Antibody Fv design against a DUF2442 domain-containing protein from Ruminococcus

Target, a DUF2442 domain-containing protein from Ruminococcus: MKTVISVQPLSNYRLLLEFDNGEKRIGDISPLLAKPVFTFLKDTVFFNAVYIECGAVTWKDQNGNEVDICPDKLYMDSVPA
Starting template, an antibody Fv numbered sequentially along each chain: VH: QVQLQQSAAELARPGASVKMSCKASGYTFTRNEMHWIKQRPGQGLEWIGYILPNVGFTEYNQKFRDKTTLTADKSSSTAYMQLSSLTSEDSAVYYCARFNHDYQQLLYWGQGTLVTVSA VL: QAVVTQESALTTSPGETVTLTCRSSTGAITETMSANWVQEKPDHLFTGLIGGTKNRFPGVPARFSGSLIGDKAALTITGAQTEDEAIYFCALGLGPYTVFGGGTKLTVL

Backbone model:
């Protein structure tokens, strides 16, 4: 199981990620923005407030609810940094 | 105060290479993308690419991919751009600009480095 | 590849409201393109004004605002001033790339 140990927002709805295996990868979040649960991230104030919770990339939406991405999915969909 | 200080103007011959610098202060150099932009006289802006100094990750405009090399030295907070195989079309002012990823705004720009390519 | 188009020139007067627009050849501009507005004043002095389509940097005068209007991104100057005479560039994030428009020369008479 991969977990994310650090995250930094990049331009154009992308993330710089470090996984617990030491790899640094780039995740493109823009395809997810079409999904209702993630549409709040179109506002870059929300997008840039990303953090790690229990090894997963996490945000809080407008209502304070936590929204996360499965770390294994994010690893598979990212590219090497 | 964010400041980007670029190196002095370059005069070069066709076929040569030049390497210019952009020294950053007033923010966390390693965690912010440094973008490079070209402006030929009387023309608009062309985006060249960026480097993320923390890991050396780069993205290039396809037009400049074979022309340019972006690097950074974290210890001196300095980004570099090398132009190779110079032609007269490379004569321009080149800017570094910091992109604030927190808000995707607030491009702080250097003063520009003039490159003149002449026979 | 994508072309970003702006008005080549606009003229306004002090106190008037003027709107500059930015259009993408790829279709309607969305919030995910994170439109940026940059001001060029004489002697190649570049300053960012707006990012993320509508986010004004604290220190940029409140008369500058960014929005989406129809298919376009827009920069509106409410109560233009003579010092606002400049060239204004928009830039769009298109995937990993940034694409600049051709710039709009704003004249304030």
């Amino acid at each position: 199981m991969k977990t994310v140990i650090s995250v930094q927002p990049l331009s154009n709805y992308r993330l710089l990620l470090e996984f617990d295996n030491g790899e640094k990868r780039i995740g493109d979040i823009s395809p997810l923005l079409a999904k209702p649960v993630f549409t709040f991230l179109k506002d870059t104030v929300f997008f840039n407030a990303v953090y790690i919770e229990c090894g997963a990339v996490t945000w809080k939406d407008q209502n304070g609810n936590e929204v996360d991405i499965c770390p294994d999915k994010l690893y598979m969909d990212s590219v090497p940094a | 105060q964010v400041q980007l200080q670029q190196s002095a103007a370059e005069l070069a011959r066709p076929g040569a290479s030049v390497k210019m610098s952009c020294k950053a202060s007033g923010y966390t150099f390693t965690r912010n993308e440094m973008h490079w932009i070209k402006q030929r006289p009387g023309q608009g802006l062309e985006w060249i690419g960026y480097i993320l100094p923390n890991v050396g990750f780069t993205e290039y405009n396809q037009k400049f991919r074979d022309k340019t090399t972006l690097t950074a030295d974290k210890s001196s907070s300095t980004a570099y751009m090398q132009l190779s195989s110079l032609t007269s079309e490379d004569s321009a002012v080149y800017y570094c600009a910091r992109f604030n990823h927190d808000y995707q705004q607030l491009l702080y720009w250097g003063q520009g480095t003039l490159v003149t390519v002449s026979a | 590849q994508a072309v970003v188009t702006q008005e080549s020139a606009l003229t306004t007067s002090p106190g008037e409201t003027v709107t500059l627009t930015c259009r993408s050849s790829t279709g309607a501009i969305t919030e995910t393109m994170s439109a940026n507005w940059v001001q060029e004043k004489p002697d190649h002095l570049f300053t960012g004004l707006i990012g993320g389509t509508k986010n004004r940097f604290p220190g940029v005068p409140a008369r500058f605002s960014g929005s989406l209007i129809g298919d376009k991104a827009a920069l509106t100057i409410t109560g233009a001033q003579t010092e606002d005479e400049a060239i204004y560039f928009c830039a769009l994030g298109l995937g990993p790339y940034t694409v600049f428009g051709g710039g709009t020369k704003l004249t304030v008479l």

The structures and binding outcomes described here were all computed, not measured, and however plausible they look they remain predictions.

1. The first design combined heavy-chain L52Q + light-chain Y97S. In the template, heavy-chain L52 packed against target L10 and L16, while light-chain Y97 made a backbone hydrogen bond to target N12. The design underperformed the template in silico, so the template was kept. The model did not settle on a clear placement for either new residue. Polar glutamine probably suited the two target leucines less well than leucine did, but the light-chain mutation may have shared the blame.

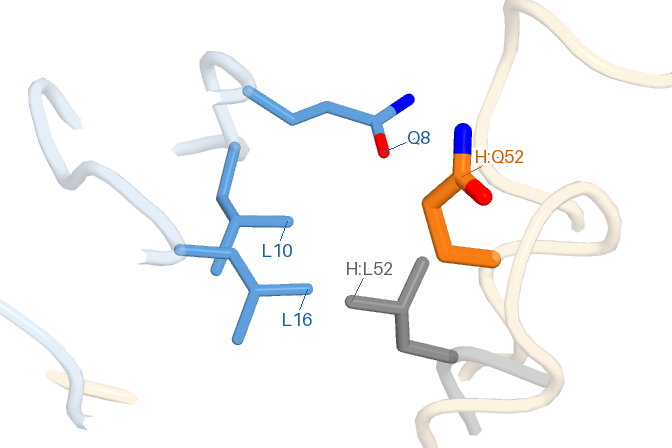
Close-up of heavy-chain L52Q, with the old side chain in gray, the new one in orange and target residues Q8, L10 and L16 in blue. Throughout, dashed lines are the polar contacts of just the one model drawn; the text counts only contacts that most of the models share.

2. Heavy-chain Y103R + light-chain G93Y came next. Y103 had no steady contact with the target, and light-chain G93 only came near target N12. This was a poorer predicted binder, and the template stayed in place. Neither new side chain was placed with confidence, so the contacts offer no explanation, and the two mutations cannot be told apart.

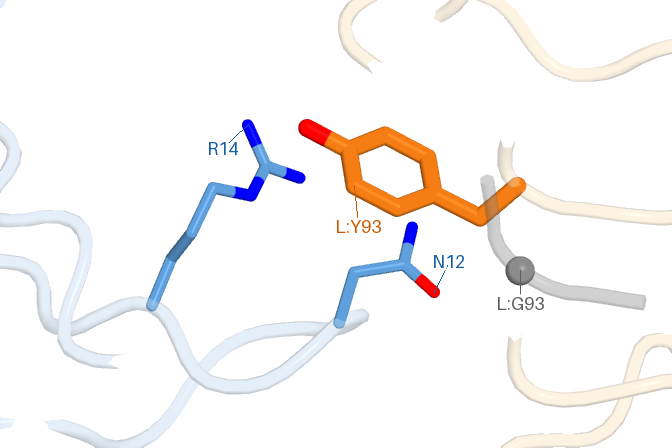
Close-up of light-chain G93Y near target residues N12 and R14.

3. This design carried heavy-chain V55A + heavy-chain G56D + light-chain E31D. V55 packed on target L16 and K24, G56 touched nothing steadily, and light-chain E31 sat loosely near target Y13 and K42. Predicted binding was about level with the template, which was retained. A55 kept only slight contact with L16 and K24, and D56 made none, but light-chain D31 formed a salt bridge with K42. Elsewhere, heavy-chain F57 reached L10 and L16 and heavy-chain E59 paired with R14, while heavy-chain R31 lost its backbone bond to Q8 and light-chain T32 its packing on Y13. The gains may have offset the losses.

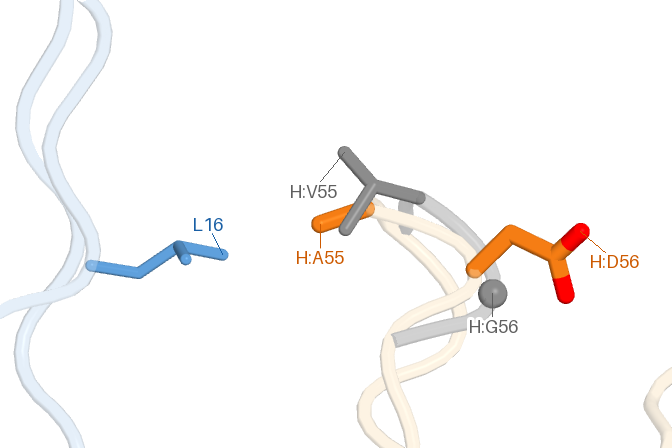
Close-up of heavy-chain V55A and G56D near target residue L16, with the old binder laid onto the new pose.

4. Heavy-chain E33D + light-chain P96F followed. E33 hydrogen-bonded to both the side chain and the backbone of target S11 and formed a salt bridge with target R14; light-chain P96 lay close to N12 and R14 without firm contact. The design was predicted to bind about as well as the template, and was not carried forward. D33 retained only a slight contact with S11, and F96 added nothing firm. Heavy-chain R31 and V55 also lost contacts, with Q8 and L16. Heavy-chain E59, however, now formed a salt bridge with R14, which may have made up for the charge pairing that the shorter aspartate lost.

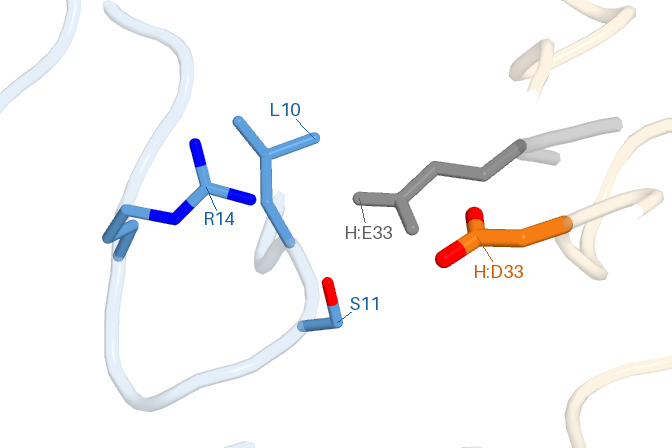
Close-up of heavy-chain E33D near target residues L10, S11 and R14.

5. Here heavy-chain L52Y was joined by heavy-chain N54H. L52 packed on target L10 and L16, and N54 merely approached Q8. No real change was predicted, and the template stood. Y52 packed on Q8 and L10 and hydrogen-bonded to Q8, but left L16; H54 was no closer to Q8 than asparagine had been. Tyrosine is both aromatic and polar, which may be why it could replace leucine beside this mixed patch.

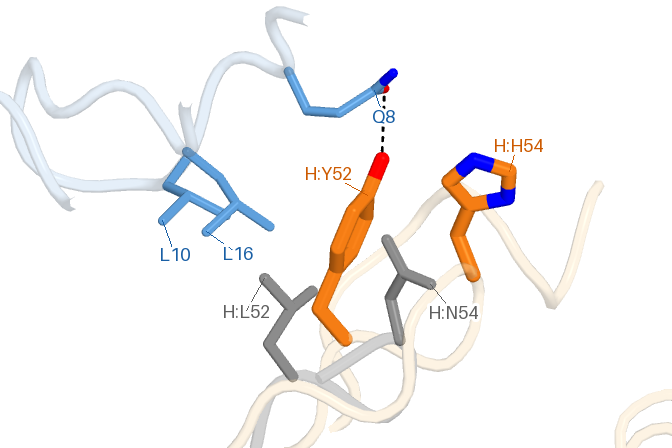
Close-up of heavy-chain L52Y and N54H near target residues Q8, L10 and L16.

6. Two phenylalanines were introduced together, heavy-chain Y50F + heavy-chain L52F. Y50 hydrogen-bonded to target R14, and L52 packed on L10 and L16. In silico the design matched the template without surpassing it, so the template remained. F50 packed on R14 instead of hydrogen-bonding to it, and F52 covered Q8 as well as L10 and L16. The added apolar contact may have balanced the lost hydrogen bond.

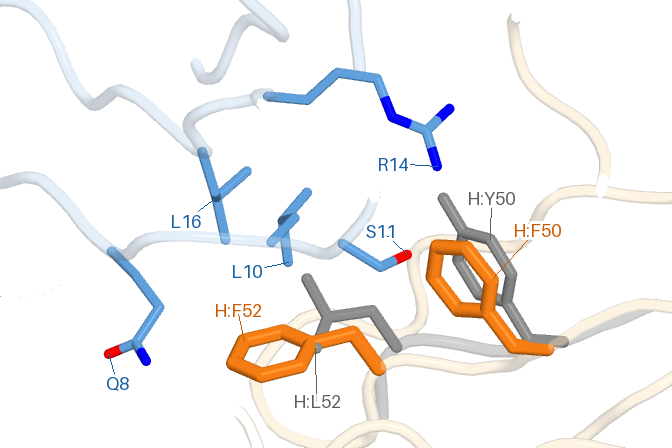
Close-up of heavy-chain L52F and Y50F near target residues Q8, L10, S11, R14 and L16.

7. Heavy-chain D102I + light-chain E31L replaced two acidic residues. D102 lay near target T44 and N48, and light-chain E31 near Y13 and K42, neither with a firm contact. The modelled interface neither improved nor deteriorated appreciably, and the template was kept. Both new residues made backbone hydrogen bonds, I102 to N48 and L31 to Y13. Heavy-chain Q104 gained hydrogen bonds to N48 and to the backbone of L10, while heavy-chain H101 lost its packing on L10. With so little contact to lose, the two acids were probably not essential here.

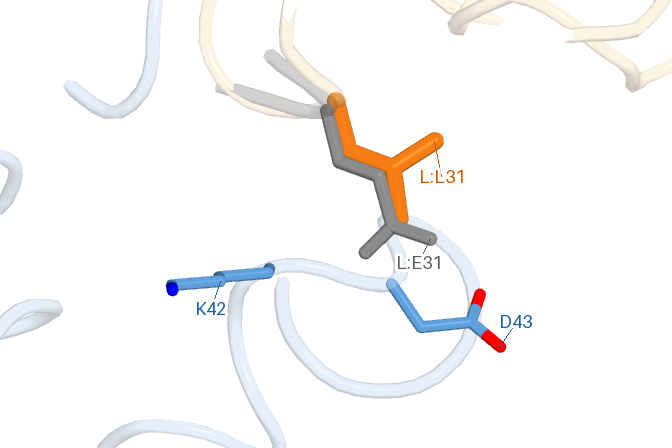
Close-up of light-chain E31L near target residues K42 and D43.

8. Three light-chain mutations were combined: N55E + G93A + G95A. N55 hydrogen-bonded to target T44, G95 made a backbone hydrogen bond to N12, and G93 only neared N12. The result was a predicted loss, and the template was unchanged. None of the three new residues had a reliable modelled position. The added bulk at the glycines or the new charge at position 55 may have disturbed this edge, but the design does not show which mattered.

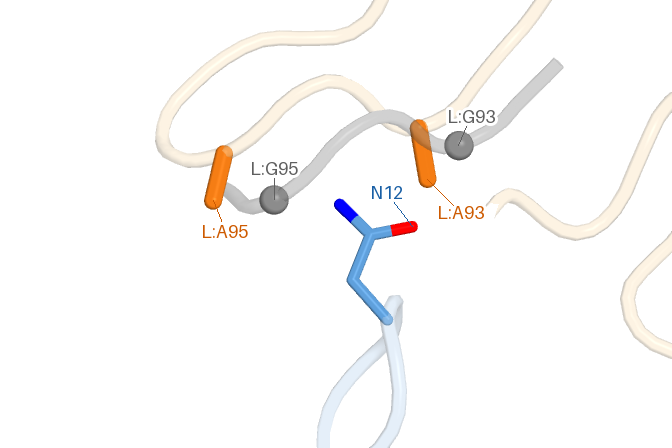
Close-up of light-chain G95A and G93A near target residue N12.

9. Heavy-chain F57G + heavy-chain F99Y + light-chain L94F were tested together. F57 packed on target I26 and A81, F99 packed on S11, and light-chain L94 lay near N12. Predicted binding held steady, and the template was not replaced. G57 lost its target contacts, Y99 still packed on S11, F94 came no closer to N12, and light-chain T32 gained packing on S30. The contacts do not clearly explain why losing a large aromatic side chain cost so little.

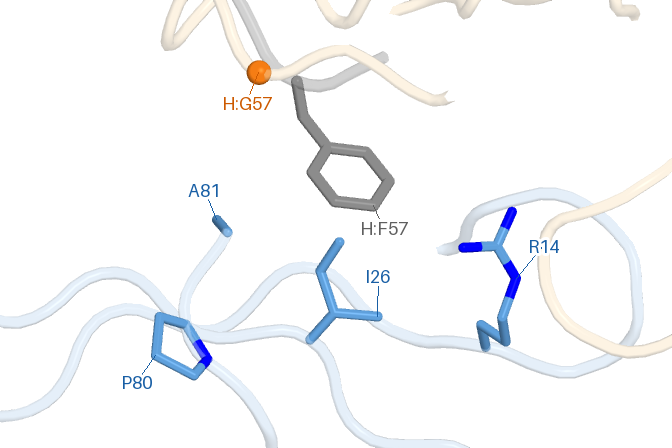
Close-up of heavy-chain F57G near target residues R14, I26, P80 and A81.

10. Heavy-chain F99Y returned, now with heavy-chain H101L. F99 packed on target S11. H101 packed on P9 and L10, and hydrogen-bonded through its side chain to the backbone of P9 and through its own backbone to N48. This design outperformed the template in silico and became the new template. Y99 kept its S11 contact; L101 kept the packing and the backbone bond to N48 but gave up the side-chain bond. Heavy-chain N54 now bonded to Q8, F57 packed on L16 and E59 paired with R14, while R31 and V55 lost contacts. Apolar leucine may suit P9 and L10 better than histidine, though the pair was not separated.

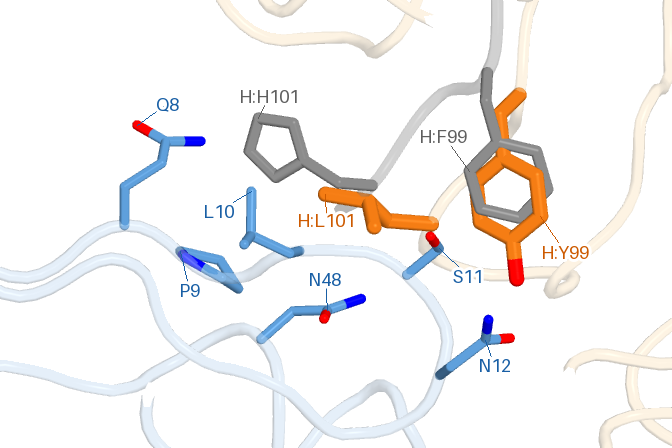
Close-up of heavy-chain H101L and F99Y near target residues Q8, P9, L10, S11, N12 and N48.

11. On the new template, heavy-chain F57R was paired with heavy-chain Y99L. F57 packed on target L16, I26 and A81, and Y99 on S11. The pair was predicted to impair binding, and the template stayed. Neither new side chain was confidently placed. A positive charge beside this largely apolar patch was probably unwelcome, but losing the tyrosine may also have contributed.

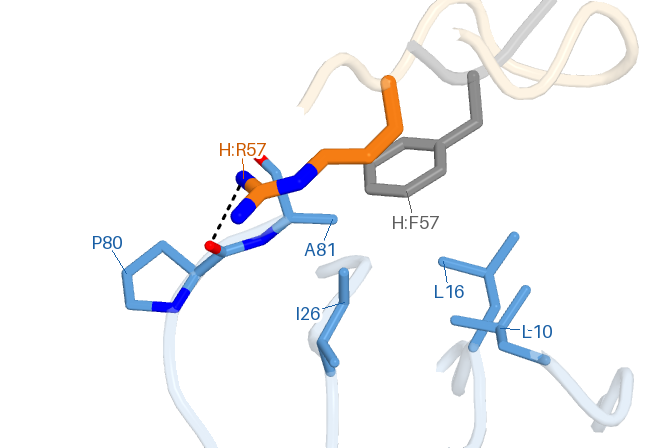
Close-up of heavy-chain F57R near target residues L10, L16, I26, P80 and A81.

12. Heavy-chain D102S + light-chain G93Y followed. In this template D102 hydrogen-bonded to target N48 and, through its backbone, to T44; light-chain G93 only brushed N12. The prediction was a near tie, and the template was kept. S102 lost both bonds, whereas Y93 packed on N12. Among other shifts, light-chain G95 lost its backbone bond to N12. The tyrosine's added contact may have compensated for what the smaller serine gave up.

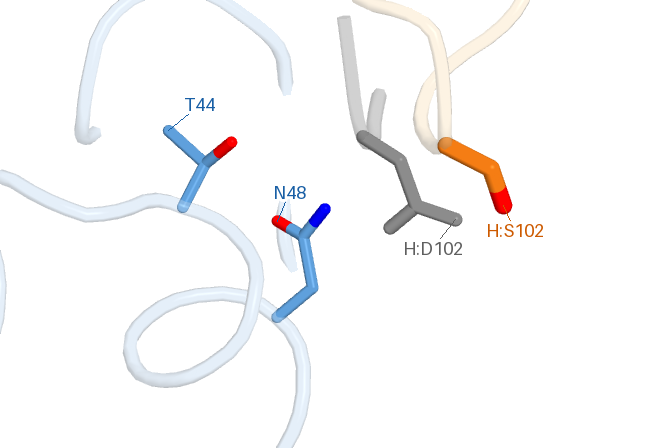
Close-up of heavy-chain D102S near target residues T44 and N48.

13. Heavy-chain N54S was tested alone. N54 hydrogen-bonded to target Q8. The change had little predicted effect, and the template was retained. S54 stayed near Q8 but lost the bond, which suggests that this hydrogen bond added little.

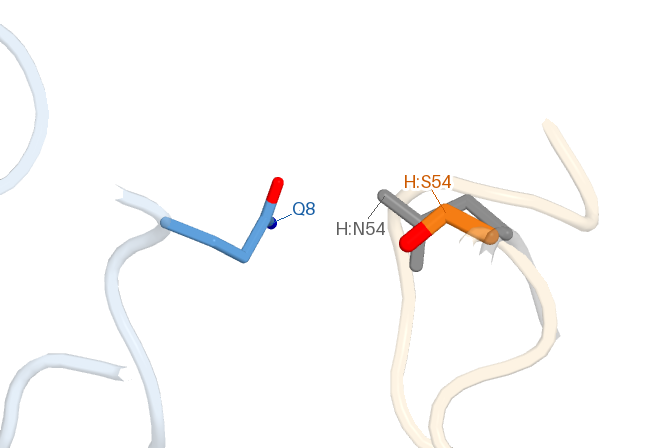
Close-up of heavy-chain N54S near target residue Q8.

14. Heavy-chain Y50M + light-chain K54S came next. Y50 hydrogen-bonded to target R14, while light-chain K54 had no steady target contact. The modelled interface improved, and both mutations were carried forward. M50 was left with only a slight contact to R14, and S54 touched nothing. The contacts do not explain the gain, nor can it be assigned to either mutation.

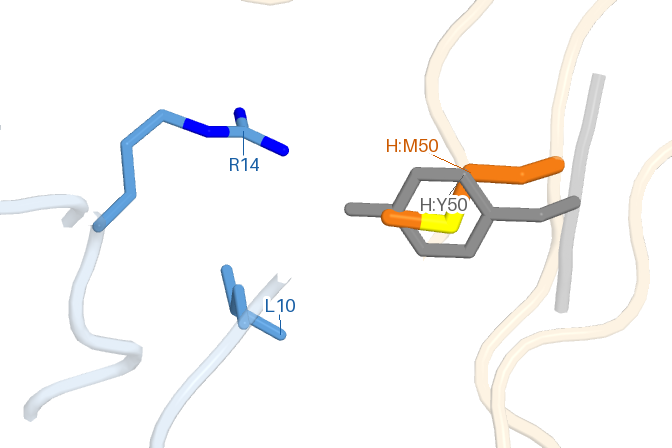
Close-up of heavy-chain Y50M near target residues L10 and R14.

15. Light-chain G93Y was now tried by itself. G93 made only slight contact with target N12. It was a better predicted binder than the template and replaced it. Y93 packed on N12 and R14, and light-chain S34 gained a hydrogen bond to N12, although T32 lost its packing on Y13 and G95 its backbone bond to N12. The large aromatic side chain probably supplied contact that glycine could not.

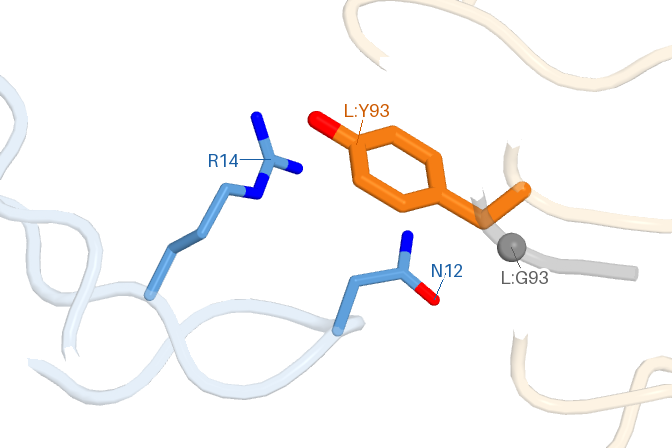
Close-up of light-chain G93Y near target residues N12 and R14.

16. Heavy-chain G56D + light-chain I29V + light-chain Y97D were combined. None of the three original residues had a steady target contact in this template. A further predicted gain followed, and all three mutations were adopted. The new residues did not touch the target either, so the contacts leave the gain unexplained and uncredited.

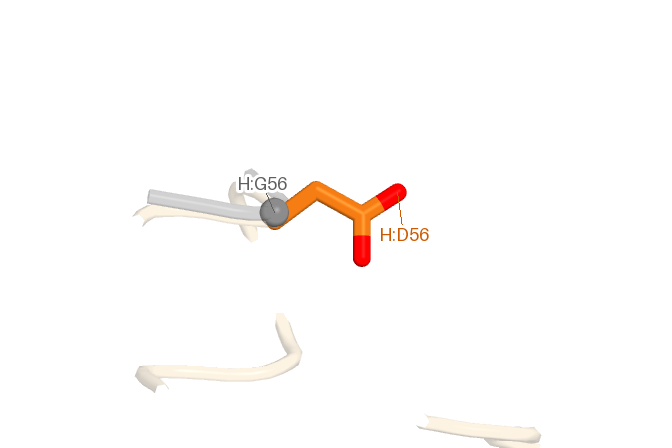
Close-up of heavy-chain G56D, with no target residue close enough to be drawn.

The last design was the best overall, and was predicted to be a far better binder than the starting antibody: VH: QVQLQQSAAELARPGASVKMSCKASGYTFTRNEMHWIKQRPGQGLEWIGMILPNVDFTEYNQKFRDKTTLTADKSSSTAYMQLSSLTSEDSAVYYCARYNLDYQQLLYWGQGTLVTVSA VL: QAVVTQESALTTSPGETVTLTCRSSTGAVTETMSANWVQEKPDHLFTGLIGGTSNRFPGVPARFSGSLIGDKAALTITGAQTEDEAIYFCALYLGPDTVFGGGTKLTVL

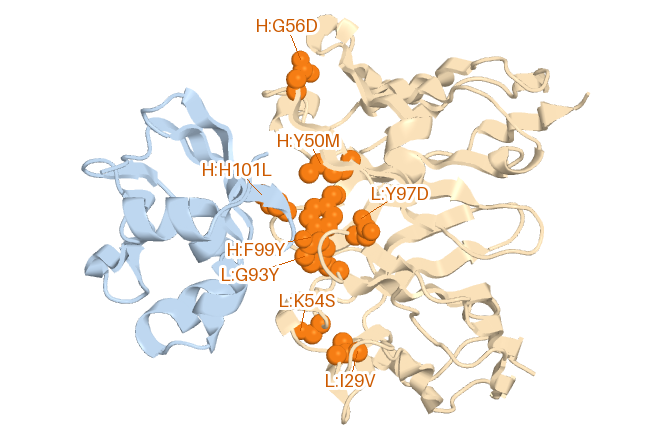
The whole final complex, with the target in pale blue, the binder in pale orange and the side chains that differ from the start as orange spheres.

What this target wants from a binder

The predictions favor a mainly heavy-chain interface with an apolar core. At heavy-chain 52, leucine, phenylalanine and tyrosine all served beside Q8 and L10, while glutamine appeared only in a poorer design. Leucine at heavy-chain 101 is favored against P9 and L10, and an aromatic residue at 99 against S11, though their gain came jointly. Phenylalanine at 57 packed on L10, L16 and I26 in the final model; glycine was tolerated there once, but arginine is best avoided.

Around this core, an acid suits R14, a role heavy-chain E59 filled in the final model while E33 bonded to S11. Polar heavy-chain D102 and Q104 faced T44, N48 and Y13, but changes at 102 were tolerated. On the light chain, tyrosine at 93 has the clearest support, since it helped when tested alone. The predictions advise against altering light-chain N55, G93 and G95 together to glutamate, alanine and alanine. The benefits seen with heavy-chain M50 and D56 and light-chain S54, V29 and D97 came in combinations that the contacts do not explain, so they are weaker guides.